# Substitutions in a minibinder against Pcc1

The surface that the binder covered on Pcc1, a transcription factor from Hypocreomycetidae, consisted of an exposed β-strand and the helical face beside it. Leucines, isoleucines and a methionine made much of it hydrophobic, with polar and charged residues alongside. The 66-residue minibinder paired its third strand with the target strand and laid its first helix against the helical face, while loops reached both ends of the site.

Target sequence: MATATDPDFPCSLTLTIPFPTDRLAAVAHQALAVDKELSPLVSRAFVVKSQPADDAASSVLEVHYKATTNRMLRVAVNSFMDSLKLVIEVIEQLDADVLEQK

Starting binder: SEWHDPVQLNVDEETALDIVRDVAKLGDESEIEEYHEEEEGKIYFRVYLKFKKGVLYIDFRFNLKQ

The two are predicted to dock like this:
Amino acid sequence: MATATDPDFPCSLTLTIPFPTDRLAAVAHQALAVDKELSPLVSRAFVVKSQPADDAASSVLEVHYKATTNRMLRVAVNSFMDSLKLVIEVIEQLDADVLEQK
Amino acid sequence: SEWHDPVQLNVDEETALDIVRDVAKLGDESEIEEYHEEEEGKIYFRVYLKFKKGVLYIDFRFNLKQ
Repeated sequence: MATATDPDFPCSLTLTIPFPTDRLAAVAHQALAVDKELSPLVSRAFVVKSQPADDAASSVLEVHYKATTNRMLRVAVNSFMDSLKLVIEVIEQLDADVLEQK
Repeated sequence: SEWHDPVQLNVDEETALDIVRDVAKLGDESEIEEYHEEEEGKIYFRVYLKFKKGVLYIDFRFNLKQ
């Protein structure tokens, strides 16, 4: 199941998650990518984008989901959110200022 | 508007709302903002999640099923 070229994944969404530093975005990306228990009915891709230096957020993690049905899309996102919550909890424990906006 | 325009409406509104409400449960408190584009069939949400040390937000972009 390398590159999925079939148009059978009609249900899609994009999540955009800003992080205050490139380091935090990279940590989040690495931690979330470990959780690869996706059904063949779901496709997921991560994109990390740096933002201009004059922006409050330094990096954005984009997550692109495609699924065969609305139900599969919801299941995939819920699983992702469970993982994201754990990542956020770790980030908060490592740095008291991590969610401070400067 | 033309009836044959390709409208890629693949997520129903109920599912989009369910997803956003599920995400809102991540924070101690949350706020959901909903935006509609002038182009019908697209909906955007921003979910603010309040944690003890600050606020995180997540932006969602859906193509809605009609």

All structures and binding effects here were computed rather than measured, and may be mistaken. Each trial was made on the current lead, the best design up to that point, and compared with it.

## 1. N10L

Binder loop residue N10 rested against target P10 and made a backbone hydrogen bond to target N70. With N10L engineered in, the target was predicted to find the binder about as good a partner. Leucine kept the backbone bond but lost the P10 contact, suggesting that the asparagine side chain contributed little. The starting design remained the current lead.

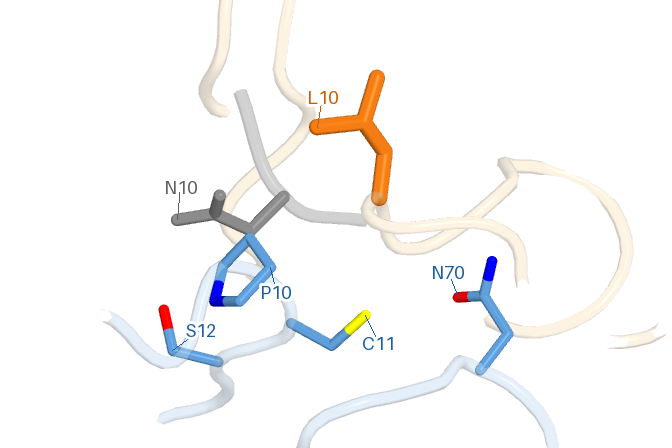
N10L beside target P10, C11, S12 and N70, with the old side chain gray, the new one orange and target residues blue. Throughout, dashed lines are the polar contacts of just the one model drawn; the text goes by what most predictions agree on, which may be fewer bonds.

## 2. G54I

G54, in the loop before the binder's third strand, only grazed target L99. With G54I, the modelled complex seemed more tightly bound. Isoleucine packed against target L24, I88 and E92, and both it and binder K52 gained backbone hydrogen bonds to E92. The branched side chain probably covered a hydrophobic patch that glycine had left open. G54I was carried forward.

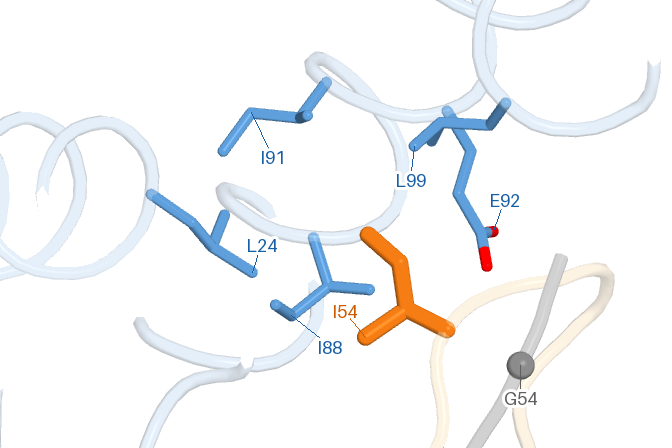
G54I among target L24, I88, I91, E92 and L99, with the old binder overlaid on the new pose.

## 3. R61K

R61, in the binder's third strand, shared a backbone hydrogen bond with target T14. Should R61K be made, recognition of the target was expected to continue essentially unaltered. Lysine preserved both the positive charge and the bond, which uses no side-chain atoms. The substitution was not kept.

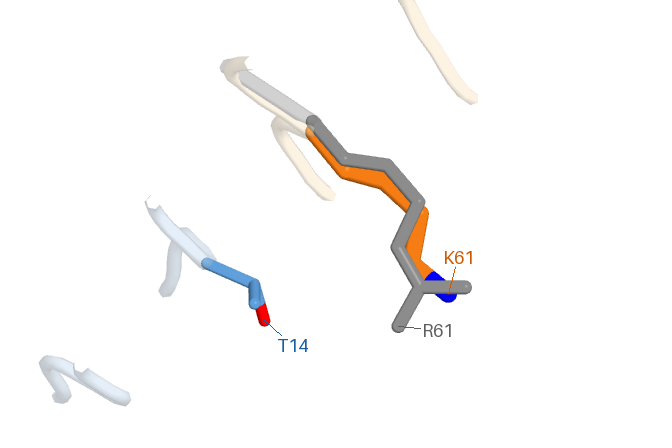
R61K opposite target T14.

## 4. L9Y

Binder loop residue L9 had no consistent contact with the target. Predicted affinity after L9Y was about the same. Tyrosine only brushed target P10 and C11, so the larger ring apparently buried too little surface to matter. The current lead kept L9.

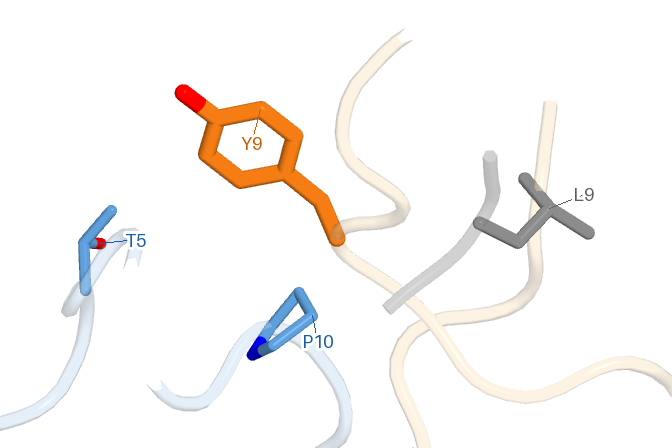
L9Y near target T5 and P10, with the old binder overlaid on the new pose.

## 5. D22Q

D22, on the binder's first helix, formed a salt bridge with target R74 and both touched and hydrogen-bonded to target N78. The modelled complex suggested that D22Q left binding much as it was. Glutamine retained only a faint contact with N78. Exposed polar pairs often barely repay the cost of shedding water, which may explain the tolerance. D22 stayed.

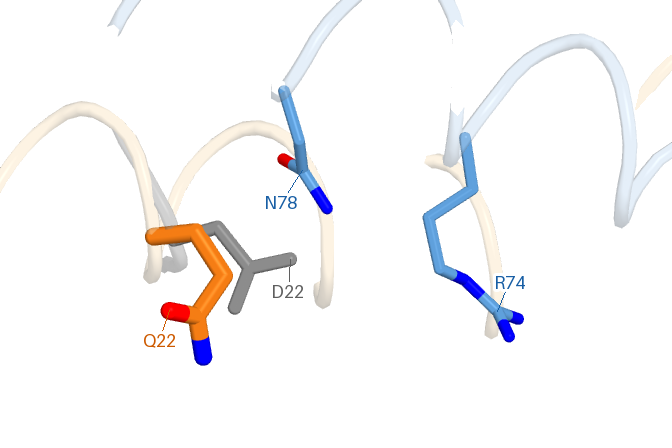
D22Q beside target R74 and N78.

## 6. K52E and R61S

Binder K52 and R61 made backbone hydrogen bonds to target E92 and T14, respectively. With K52E and R61S built in, the target was predicted to find an equivalent partner. Both bonds survived, although E52 brought a negative charge close to E92. These positions seemed to act mainly through the backbone, and neither substitution was adopted.

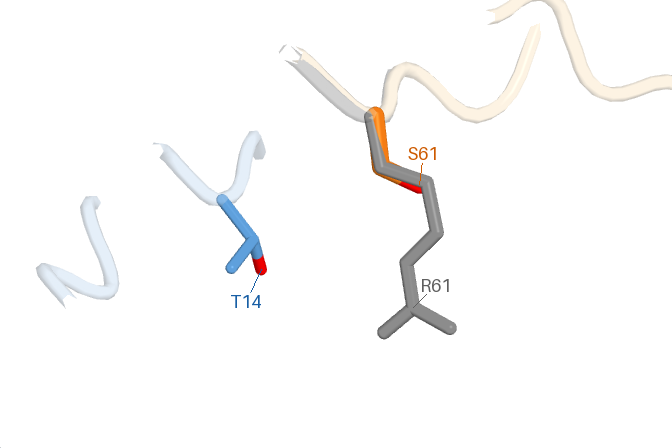
R61S opposite target T14.

## 7. I58M and R61K

On the binder's third strand, I58 lay against target L15, I17 and M81, while R61 paired with T14. With I58M and R61K, the computed complex seemed about as tightly bound. Methionine reached the same three residues and lysine kept the pairing, consistent with two conservative exchanges. The current lead stood.

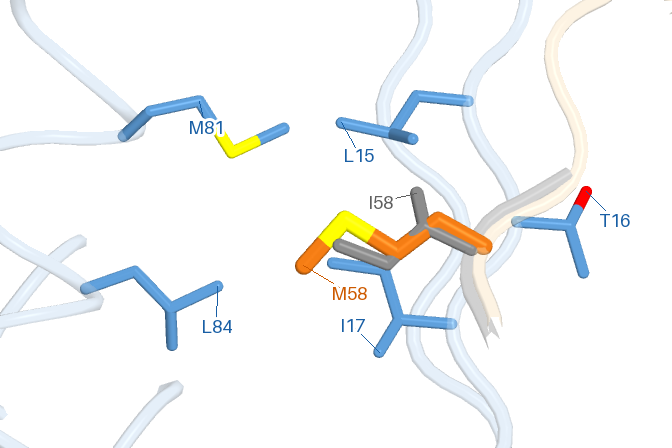
I58M among target L15, T16, I17, M81 and L84.

## 8. D12S and L26M

Binder loop residue D12 made a backbone hydrogen bond to target N70. L26, on the first helix, touched target M81 and K85, with a backbone bond to the latter. Should D12S and L26M be made together, recognition was predicted to improve.

S12 kept the backbone bond, and nearby binder T15 gained a hydrogen bond to N70, while M26 retained only M81. A better fit around N70 or a more adaptable side chain against M81 could have been responsible, but neither substitution was tested alone. Both were carried forward.

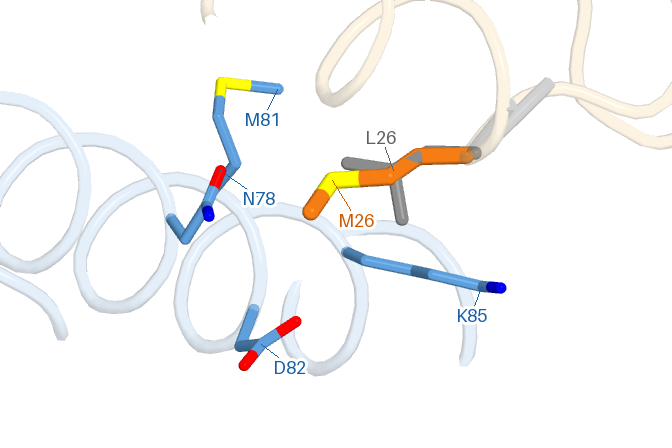
L26M near target N78, M81, D82 and K85.

## 9. V11L and L56Q

Binder loop residue V11 touched target C11 and S12, and strand residue L56 sat against target F19, L84 and I88. Predicted affinity after V11L and L56Q was reduced, and both were dropped.

L11 contacted target N70 instead, while Q56 touched I88 and hydrogen-bonded to the backbone of P18. Binder S12 lost its backbone bond to N70, as did K52 and I54 to E92. Placing an amide among hydrophobic residues may have been costly, but the disturbance around position 11 could also have contributed.

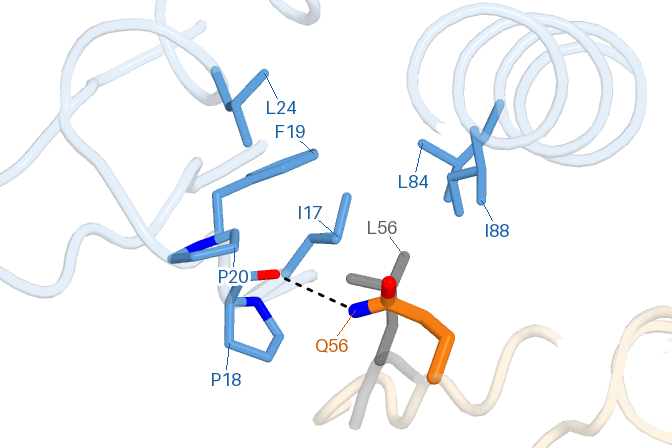
L56Q among target I17, P18, F19, P20, L24, L84 and I88.

## 10. I19Y

I19, on the binder's first helix, nestled against target L73, R74 and V77. The model suggested that I19Y loosened binding relative to the current lead. Tyrosine hydrogen-bonded to the backbone of target N70 but gave up V77, and binder N10 and S12 lost their backbone bonds to N70. The ring was probably too bulky to fit without displacing that loop. I19 was retained.

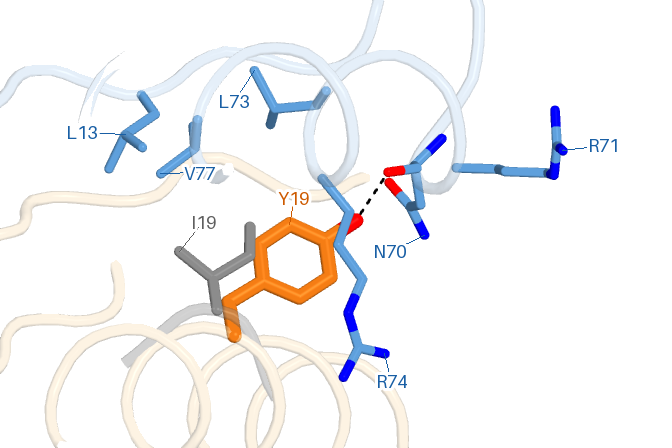
I19Y among target L13, N70, R71, L73, R74 and V77.

## 11. S12G and K53Y

Binder loop residues S12 and K53 made backbone hydrogen bonds to target N70 and E92, respectively. With S12G and K53Y introduced, the target was expected to find a comparable partner. Tyrosine added packing with target E92, L99 and E100 and a hydrogen bond to E100, whereas binder positions 10 and 12 lost their bonds to N70. Gains at one end may have offset losses at the other. Neither was kept.

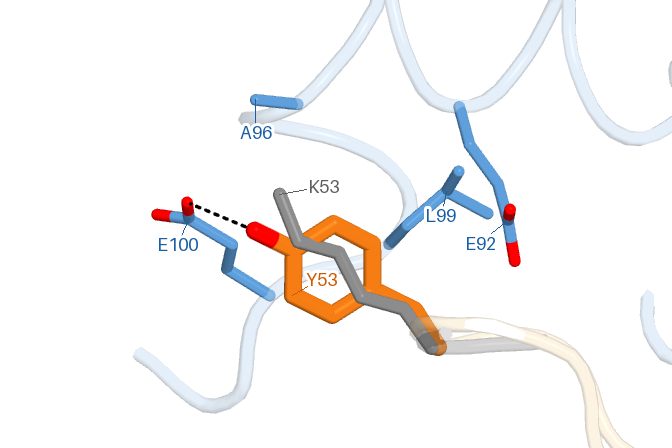
K53Y beside target E92, A96, L99 and E100.

## 12. L9R and V23M

Binder L9 now skimmed target P10 and C11, and helix residue V23 touched target M81. With L9R and V23M, the modelled complex seemed roughly as tightly bound. Arginine scarcely reached P10, and methionine still met M81. Nearby hydrophobic contacts were traded, apparently without net benefit, so the current lead stayed.

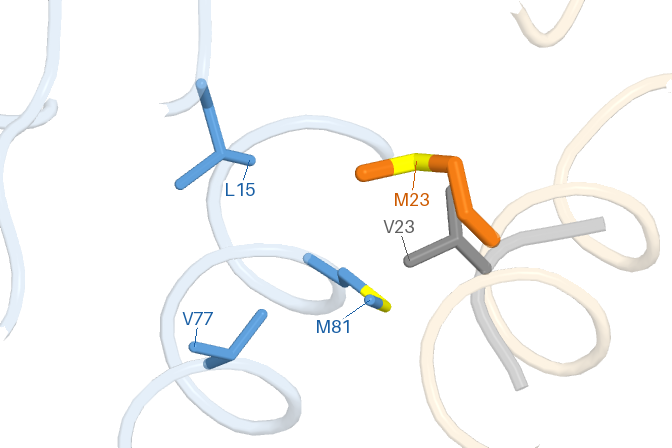
V23M near target L15, V77 and M81.

## 13. V11K and I58A

Binder V11 contacted target C11 and S12, while I58 covered target L15, I17 and M81. Should V11K and I58A be made, recognition was predicted to continue much as before. Lysine only grazed N70, and alanine kept just I17. New contacts from binder F60, N63 and L64 along the target strand may have compensated. The pair was not adopted.

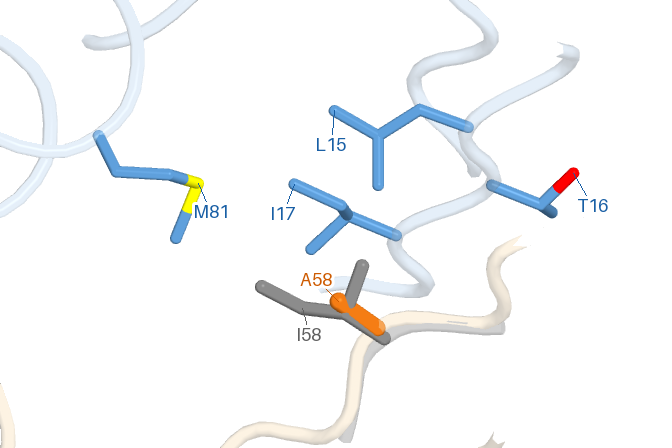
I58A beside target L15, T16, I17 and M81.

## 14. K52R and I54G

Binder K52 and I54 both made backbone hydrogen bonds to target E92, and I54 also packed against L24, I88, E92 and L99. Computed affinity after K52R and I54G was reduced. Each new residue barely reached E92, and binder L56 lost target F19. Removal of the isoleucine was the likelier cause, given trial 2, although this pair did not separate the two effects. Both were discarded.

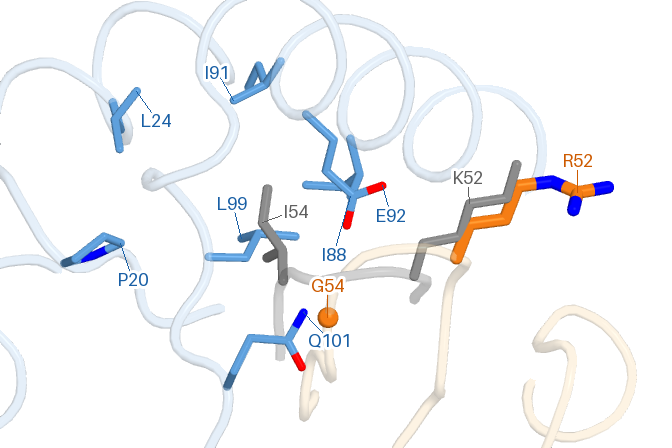
I54G and K52R near target P20, L24, I88, I91, E92, L99 and Q101.

## 15. R61K

Binder R61 still paired with target T14 when R61K was retried, now alongside S12 and M26. The modelled complex suggested no appreciable change in binding. Lysine maintained the backbone bond, as serine had in trial 6, again implying little dependence on the side chain. R61 remained.

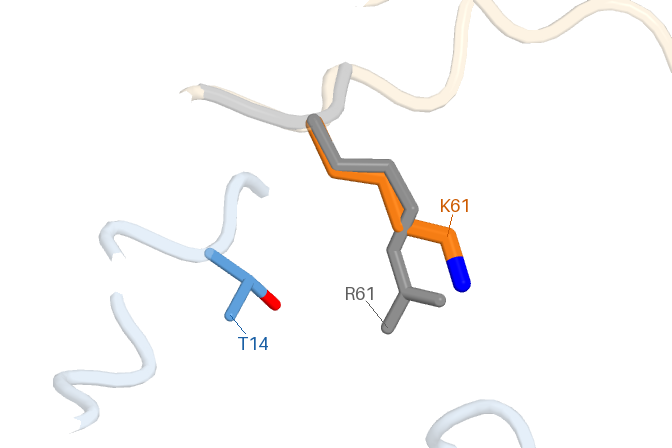
R61K next to target T14.

## 16. I54G

I54G alone removed the binder side chain that lay against target L24, I88, E92 and L99. With this substitution, the target was predicted to find the binder a looser partner. Glycine kept only a glancing contact with E92, and binder L56 again lost target F19. The loss therefore did not require K52R, supporting the inference that I54 anchored this loop. I54 stayed.

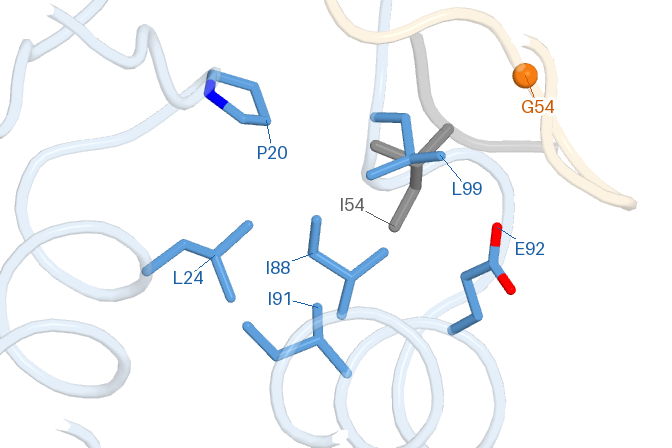
I54G among target P20, L24, I88, I91, E92 and L99.

## 17. D18N

D18, on the binder's first helix, leaned on target R74 and formed a salt bridge with it. With D18N, the predicted complex seemed about as tightly bound. Asparagine, similar in shape but neutral, kept the packing without the bridge. As at position 22, a single charge pair with R74 appeared dispensable. D18N was not kept.

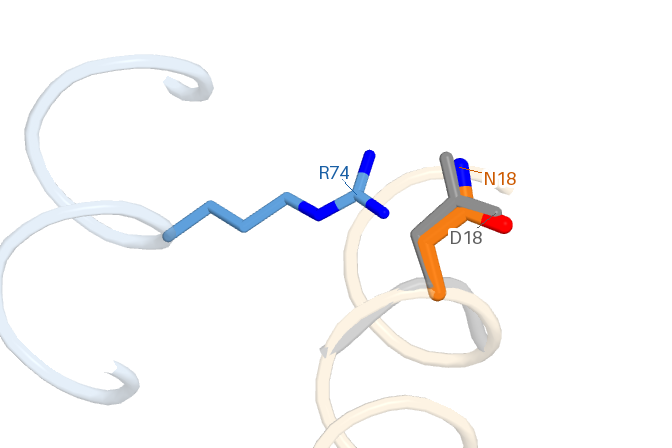
D18N beside target R74.

## 18. N10G

In the current lead, binder N10 engaged target N70 through a backbone hydrogen bond. Should N10G be made, recognition was predicted to improve. Glycine kept that bond, binder S12 gained another to N70, and binder N63 paired with the backbone of target S12. Since leucine had made little difference here, glycine's backbone freedom plausibly let the loop settle more favorably. N10G was adopted.

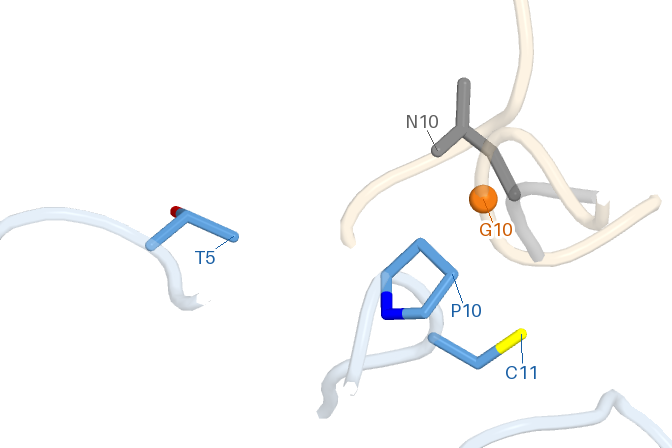
N10G near target T5, P10 and C11.

## What Pcc1 wanted from a binder

The best design combined N10G, D12S, L26M and G54I. It was predicted to bind far better than the starting design, and its interface was modelled with confidence.

Final binder: SEWHDPVQLGVSEETALDIVRDVAKMGDESEIEEYHEEEEGKIYFRVYLKFKKIVLYIDFRFNLKQ

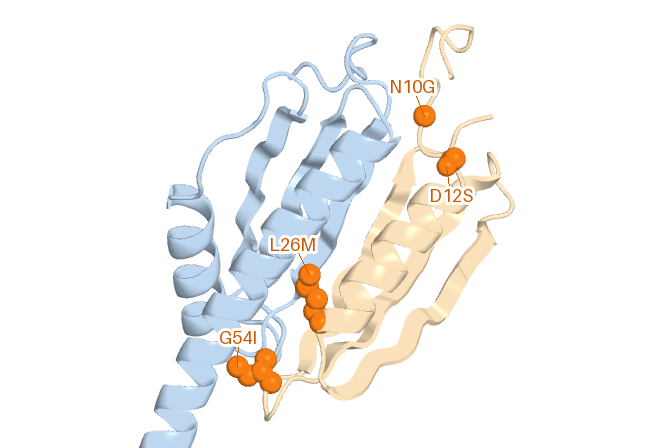
The final complex, with the target pale blue, the binder pale orange and side chains that differ from the start as orange spheres.

The predictions most clearly favored a hydrophobic side chain at binder position 54, where isoleucine covered target L24 and I88. Near target N70, they favored glycine at position 10, with binder S12 and T15 supplying hydrogen bonds. S12 and M26 were favored as a pair.

Between these ends, nonpolar binder residues I19, V23 and M26 met the helical face, while L56, I58, F60 and F62 lined the target strand. Positions 59, 61 and 63 paired with that strand through the backbone. Position 61 tolerated lysine or serine, and either acid facing target R74 could be neutralized singly.

The predictions argued against glycine at binder position 54 and a bulky tyrosine at 19. They also disfavored a polar glutamine at 56 combined with leucine at 11, although the share of each remained unresolved.